# Substitutions in a nanobody against a RelE/ParE family toxin

The target is a bacterial RelE/ParE family toxin from a type II toxin-antitoxin system.

Target sequence: MKPLIWLEDSRKSIQSFPAEVQHEAGFELLAVQRGQQPSDSKPMPAIGRGVEEIRVWVESGTYRVIYLAKLAEAVYVLHAFQKKTQQTSQRDLALARARLEQLMRERR

Starting nanobody, numbered sequentially along the chain: QVQLVETGGGLVQPGGSLRLSCTASGYTFSFMSMNWVRQAPGKGLEWLSGINRDGSKTYYVDSVKGRFTISRDNAKNTLYLQMNSLQPDDTAVYFCARIGPFGEQITIDYWGQGTQVTVSS

Computed backbone of the complex, before any changes:
Amino acid sequence: MKPLIWLEDSRKSIQSFPAEVQHEAGFELLAVQRGQQPSDSKPMPAIGRGVEEIRVWVESGTYRVIYLAKLAEAVYVLHAFQKKTQQTSQRDLALARARLEQLMRERR
Amino acid sequence: QVQLVETGGGLVQPGGSLRLSCTASGYTFSFMSMNWVRQAPGKGLEWLSGINRDGSKTYYVDSVKGRFTISRDNAKNTLYLQMNSLQPDDTAVYFCARIGPFGEQITIDYWGQGTQVTVSS
């Protein structure tokens, strides 16, 4: 089972979500760590190749967890946020992209 | 106080079936994903299956896919594991388990005392 590596404040961001969101996100991330495909995830090519998004739907709102699992050493959690509007947060996408770029620089 | 109580274990012959139950108390069961894990004699814990809070998503380790079925009844605060086509290698203590709050790694924070399953001729 691959370890999780939390980039920047991604762990603290998830820890700020309602408890039911944290537990649902943990359930899906644990499946990703085992090499399984979450049933409610989607590719995020705007961020980068192999980047995916777990979507968590609760009565209080919609939450997203952006991760990269294609690397053999770990599952990297790039970013997590609450979707507050219909419009996808461009700030959140840009933040996830910047974290991916930094990760790839550090791995070279 | 969180409490998880497993029942339904026993002795069965190879090819037999058992249904395990886990009754939960001390927390809001319907908010939490649940898991089955087992420990064979002299071995570490093996995760078998998980189910999300409303039962709409399930995962299995490959060795039990098609033979074991996880389910839950949130009205009864109960988790189930239907085990079919049991083999001697399935002999273990079976635990229901809850995933804990986010730390540096996702960990199990509560499990029951377990129920023994023995598959033998």

All structures and changes in binding described here come from computation, not measurement.

## 1. Asn52 to His

What happens when the binder's Asn52, in CDR2, becomes His? The substitution is computed to be unfavorable against the starting design. Both residues hydrogen-bond to the target's Glu24, but only Asn rests against its Phe27. The binder's Arg53 and Lys57 also lose their salt bridges, suggesting that the larger ring unsettles the loop.

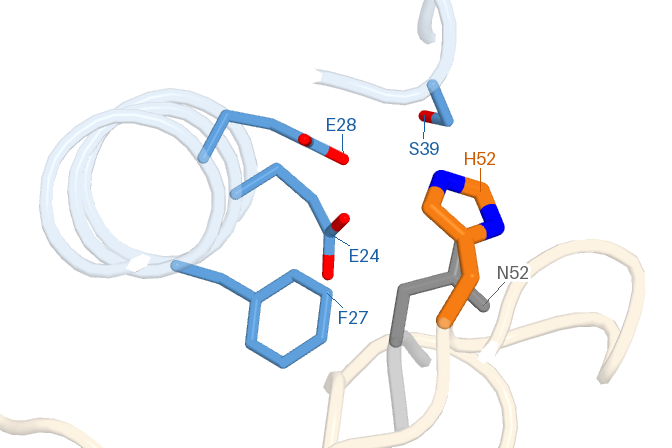
Asn52 to His, with the old side chain gray, the new one orange, and target Glu24, Phe27, Glu28 and Ser39 blue. The close-ups each come from a single predicted structure, whose polar contacts are dashed; the description keeps to bonds found in a majority of the models.

## 2. Phe102 to Gln

Can Gln stand in for Phe102 in the binder's CDR3? This variant is inferior by the score. Phe lies against target Trp6, Ile14, Gln22, Ala25, Gly26 and Leu29, with a backbone hydrogen bond to Gln15. Gln only grazes Trp6, Arg11 and Gln15. A flexible, polar side chain probably suits this largely nonpolar patch poorly.

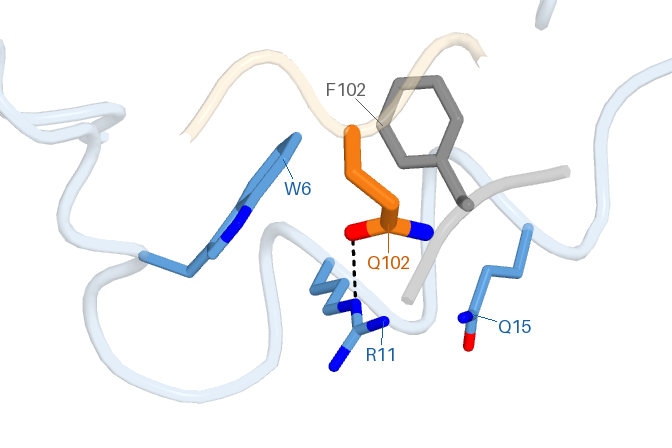
Phe102 to Gln near target Trp6, Arg11 and Gln15, with the old binder laid onto the new pose.

## 3. Ser33 to Leu

How does the binder respond to Ser33 to Leu in CDR1? The change is computed to be strongly unfavorable. Ser sits against the target's Phe27, which might seem a natural partner for leucine. Yet the variant cannot be placed reliably on the target, so crowding is only a plausible explanation.

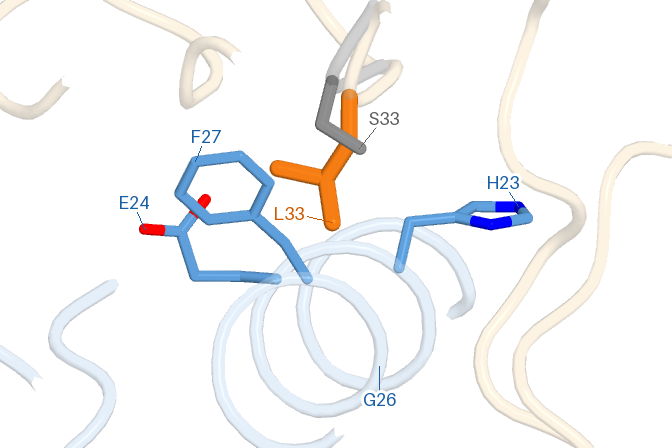
Ser33 to Leu, laid onto the earlier design's pose, beside target His23, Glu24, Gly26 and Phe27.

## 4. Ser33 to Ile

And Ser33 to Ile, which branches closer to the backbone? It is far inferior by the score. Again no trustworthy binding arrangement emerges. Together, the two variants suggest that the space beside target Phe27 has little room for a bulky hydrophobic group.

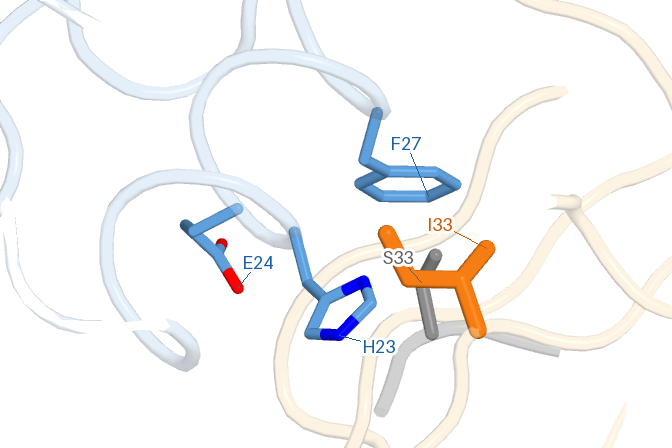
Ser33 to Ile beside target His23, Glu24 and Phe27.

## 5. Glu104 to Thr

What follows when Glu104 to Thr removes a charge from CDR3? The result is about level by the score, and Glu stays. Glu forms a salt bridge with target Arg11 and a backbone hydrogen bond to Trp6. Thr instead touches the target's Pro3 and bonds through its backbone to Gln33, while binder Gln105 loses its hydrogen bond to target Leu4. The new contacts may offset the lost ones.

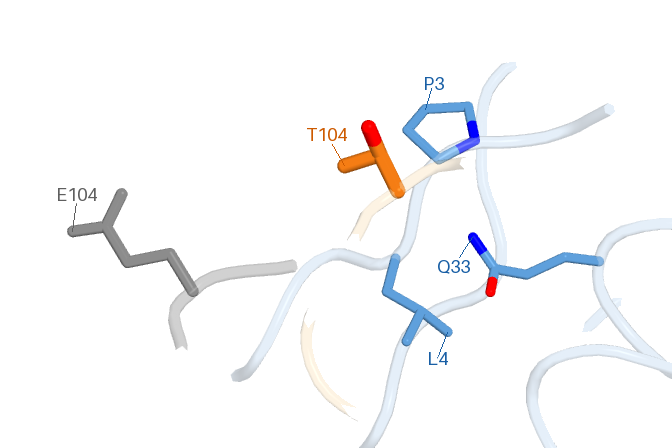
Glu104 to Thr near target Pro3, Leu4 and Gln33, with the old binder laid onto the new pose.

## 6. Phe31 to Glu

What about trading a ring for an acid, with Phe31 to Glu in CDR1? This is computed to be favorable, and the variant becomes the running best. Either residue merely brushes target His23, so direct contact does not explain the gain. The benefit may be indirect: binder Arg53 now leans on target Glu20 and His23, and binder Phe102 on target Gln15.

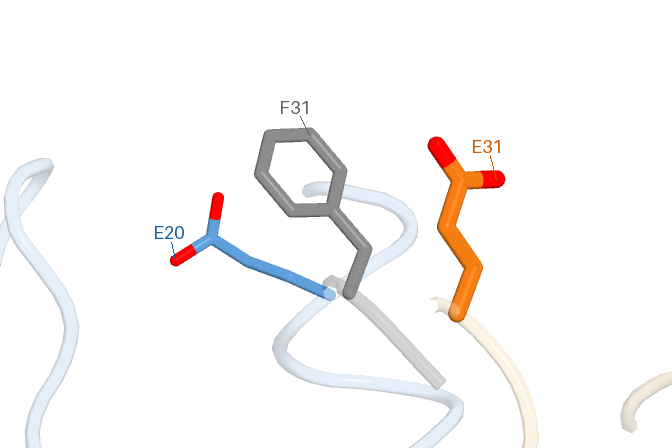
Phe31 to Glu, shown with target Glu20.

## 7. Ile106 to Leu

Does moving a branch matter, as in Ile106 to Leu in CDR3? The substitution is computed to be roughly neutral and is not kept. Both isomers cover the target's Leu4, Gly26, Leu29 and Leu30, a hydrophobic surface that appears to accept either shape.

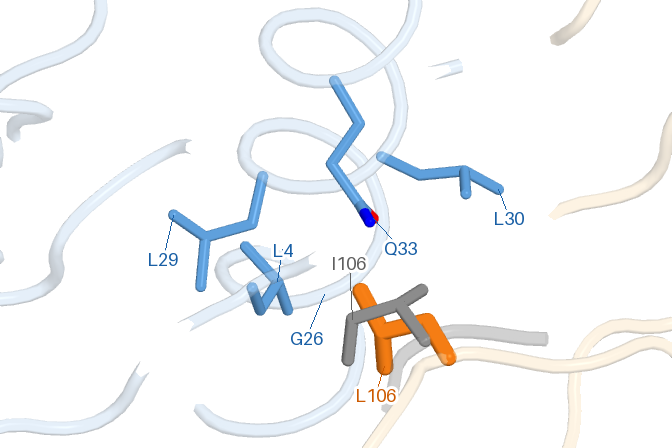
Ile106 to Leu among target Leu4, Gly26, Leu29, Leu30 and Gln33.

## 8. Lys57 to Tyr

How does Lys57 to Tyr fare in CDR2? By the score, it is inferior to the running best. Lys lies along target Phe27 and forms a salt bridge with Glu28, whereas Tyr meets only Ser39. Binder Arg53 also leaves target Glu20 and His23. New backbone hydrogen bonds appear elsewhere, but they seem not to repay the lost charge pair and packing.

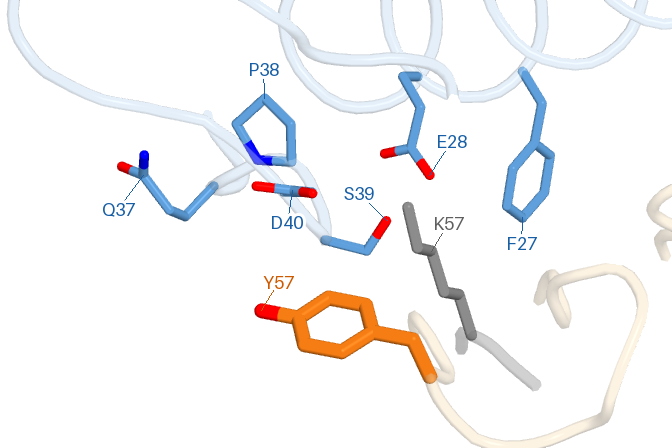
Lys57 to Tyr near target Phe27, Glu28, Ser39 and Asp40.

## 9. Gly103 to Gln

What if CDR3 gains a side chain through Gly103 to Gln? The score is essentially unchanged, so Gly remains. Both residues make only glancing contact with target Trp6 and Arg11, and the added atoms apparently find little to hold or obstruct.

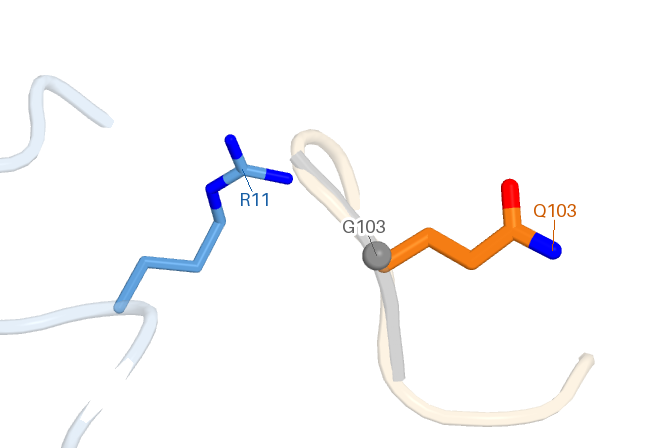
Gly103 to Gln beside target Arg11.

## 10. Tyr59 to Met

Can Met take the place of Tyr59 in CDR2? The exchange is computed to be unfavorable. Tyr nestles against target Phe27, Glu28, Ala31, Gln36 and Pro38, hydrogen-bonding to Glu28 and the Ser39 backbone. Met touches Phe27, Leu30, Ala31 and Gln36 but makes neither bond. The binder shifts, and its Ser33 gains hydrogen bonds to target Glu24. Tyrosine's ring and hydroxyl probably help set the binder's orientation.

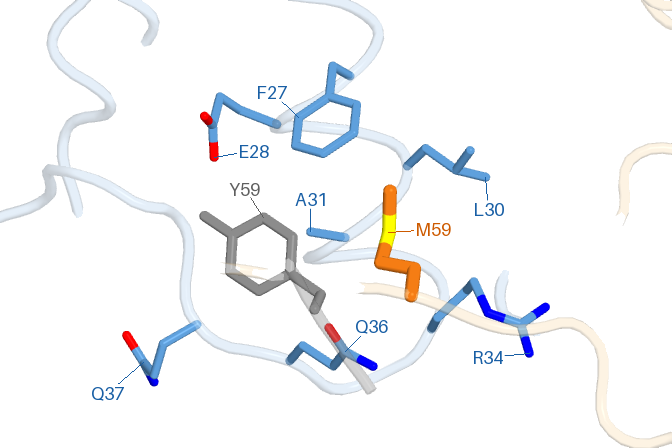
Tyr59 to Met among target Phe27, Glu28, Leu30, Ala31 and Gln36.

## 11. Phe102 to Trp

What does a larger ring do, with Phe102 to Trp? The variant is inferior by the score. Trp retains contact with target Trp6, Ile14, Gln22 and Gly26 but gives up Gln15. Neighboring CDR3 residues gain contacts, while binder Trp47 and Arg53 part from target Gln36 and His23, respectively. The extra bulk may fit only at some cost elsewhere.

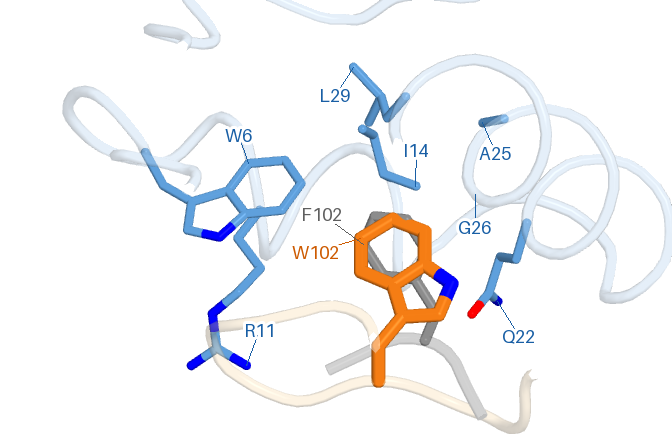
Phe102 to Trp among target Trp6, Ile14, Gln22 and Gly26.

## 12. Lys57 to Phe

How does Lys57 to Phe, a ring without a hydroxyl, compare with the running best? It is computed to be unfavorable. Like Tyr, Phe settles against target Ser39 and gives up both Phe27 and the Glu28 salt bridge. The shared pattern suggests that this acidic part of the target prefers a flexible, positive side chain.

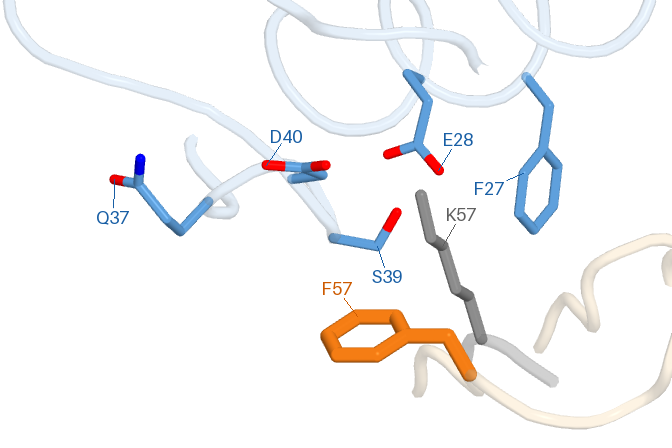
Lys57 to Phe near target Phe27, Glu28, Ser39 and Asp40.

## 13. Ile99 to Val

What comes of trimming one carbon, with Ile99 to Val in CDR3? The variant is superior by the score and becomes the running best, carrying Glu31 with it. Both residues touch target Leu30, and the contacts do not account for the gain. Perhaps the shorter side chain fits with less strain.

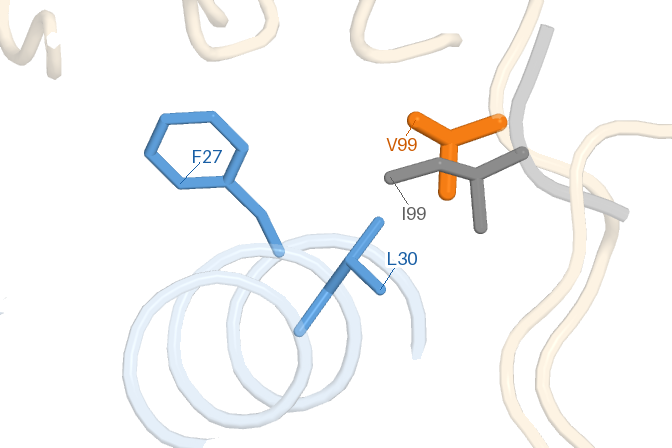
Ile99 to Val beside target Phe27 and Leu30.

## 14. Glu104 to Val

How is a nonpolar residue received, with Glu104 to Val? The change is computed to be about neutral, and Glu is retained. In this comparison both residues rest on target Arg11 and hydrogen-bond to Trp6 through their backbone. As with Thr, the negative charge appears dispensable.

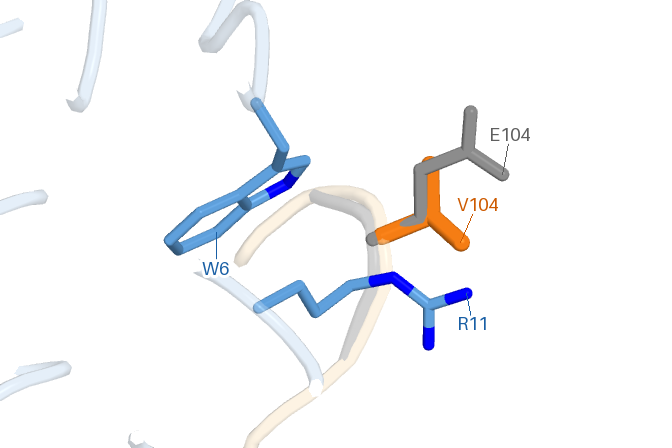
Glu104 to Val beside target Trp6 and Arg11.

## 15. Ile51 to Leu

What does swapping isomers do in CDR2, with Ile51 to Leu? It is computed to be unfavorable. Either residue scarcely reaches target Phe27. However, binder Asn52 loses its hydrogen bond to target Glu24, and binder Trp47 and Arg53 lose touch with target Gln36 and Glu20, respectively. Ile51 may therefore support the loop that positions its neighbors.

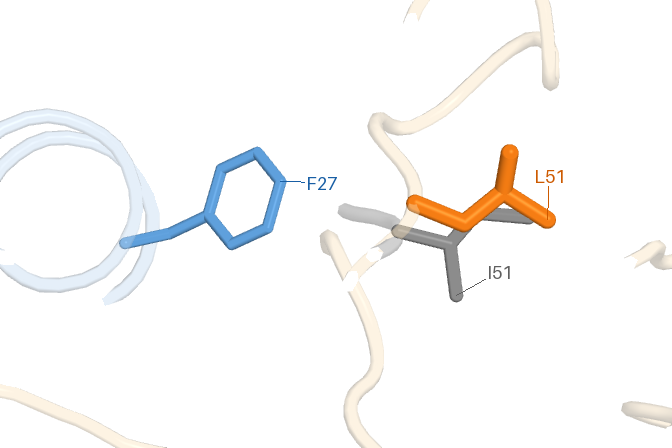
Ile51 to Leu, shown with target Phe27.

## 16. Phe102 to Pro

What happens when Phe102 to Pro constrains the CDR3 backbone? The substitution is computed to be favorable and is kept. Pro holds on to target Trp6 and Gln22, gives up Ile14, and exchanges packing against Gln15 for a backbone hydrogen bond. Binder Pro101 now meets target His23, which binder Arg53 leaves. Binder Gly103 gains a backbone hydrogen bond to target Trp6, though binder Glu104 loses its packing against target Arg11. Given the results with Gln and Trp, a compact, nonpolar residue that shapes the loop may matter more than broad coverage.

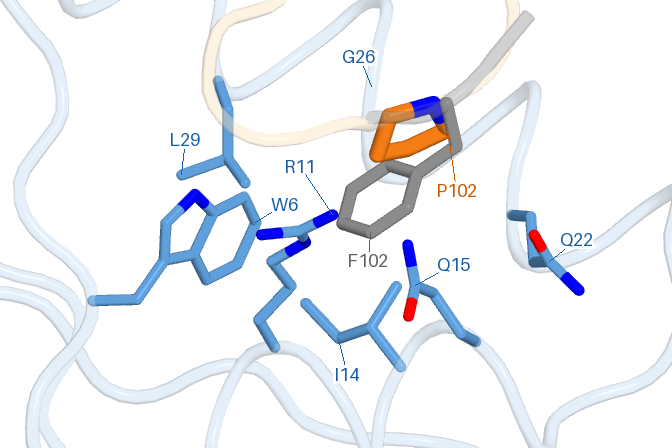
Phe102 to Pro among target Trp6, Ile14, Gln15 and Gln22.

## What this target wants from a binder

The best design overall combines Phe31 to Glu, Ile99 to Val and Phe102 to Pro. It is far superior to the start by the score, and its interface is predicted with confidence.

Final sequence: QVQLVETGGGLVQPGGSLRLSCTASGYTFSEMSMNWVRQAPGKGLEWLSGINRDGSKTYYVDSVKGRFTISRDNAKNTLYLQMNSLQPDDTAVYFCARVGPPGEQITIDYWGQGTQVTVSS

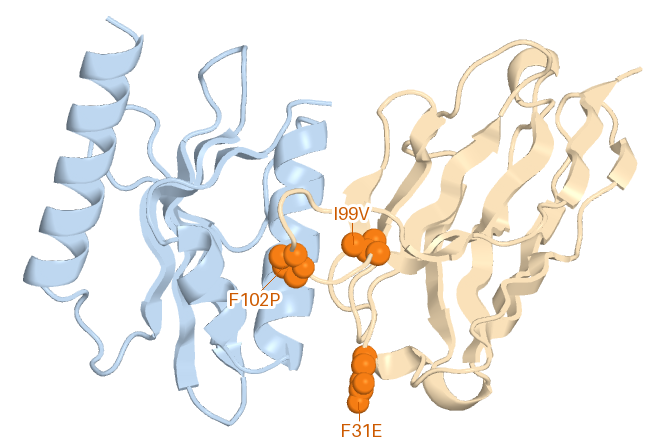
The whole final complex, with the target pale blue, the binder pale orange, and the substituted side chains Glu31, Val99 and Pro102 as orange spheres.

In CDR2, the predictions favor polar and positive partners for the target's acidic residues. The binder's Asn52 and Arg53 engage target Glu24, its Lys57 pairs with target Glu28 and Asp40, and its Tyr59 supplies both a ring and hydrogen bonds. In CDR3, they favor nonpolar side chains of modest size: Val99 against target Leu30, Pro102 against target Trp6 and Gln22, and Ile or Leu at 106 against the target's leucines. Binder positions 103 and 104 tolerate the substitutions tried, and Glu is preferred to Phe at 31.

The predictions argue against bulky hydrophobic residues at binder position 33, aromatic rings at 57, Met at 59, and Gln or Trp at 102. They also disfavor Leu at 51 and His at 52, both of which disturb the contacts of neighboring residues.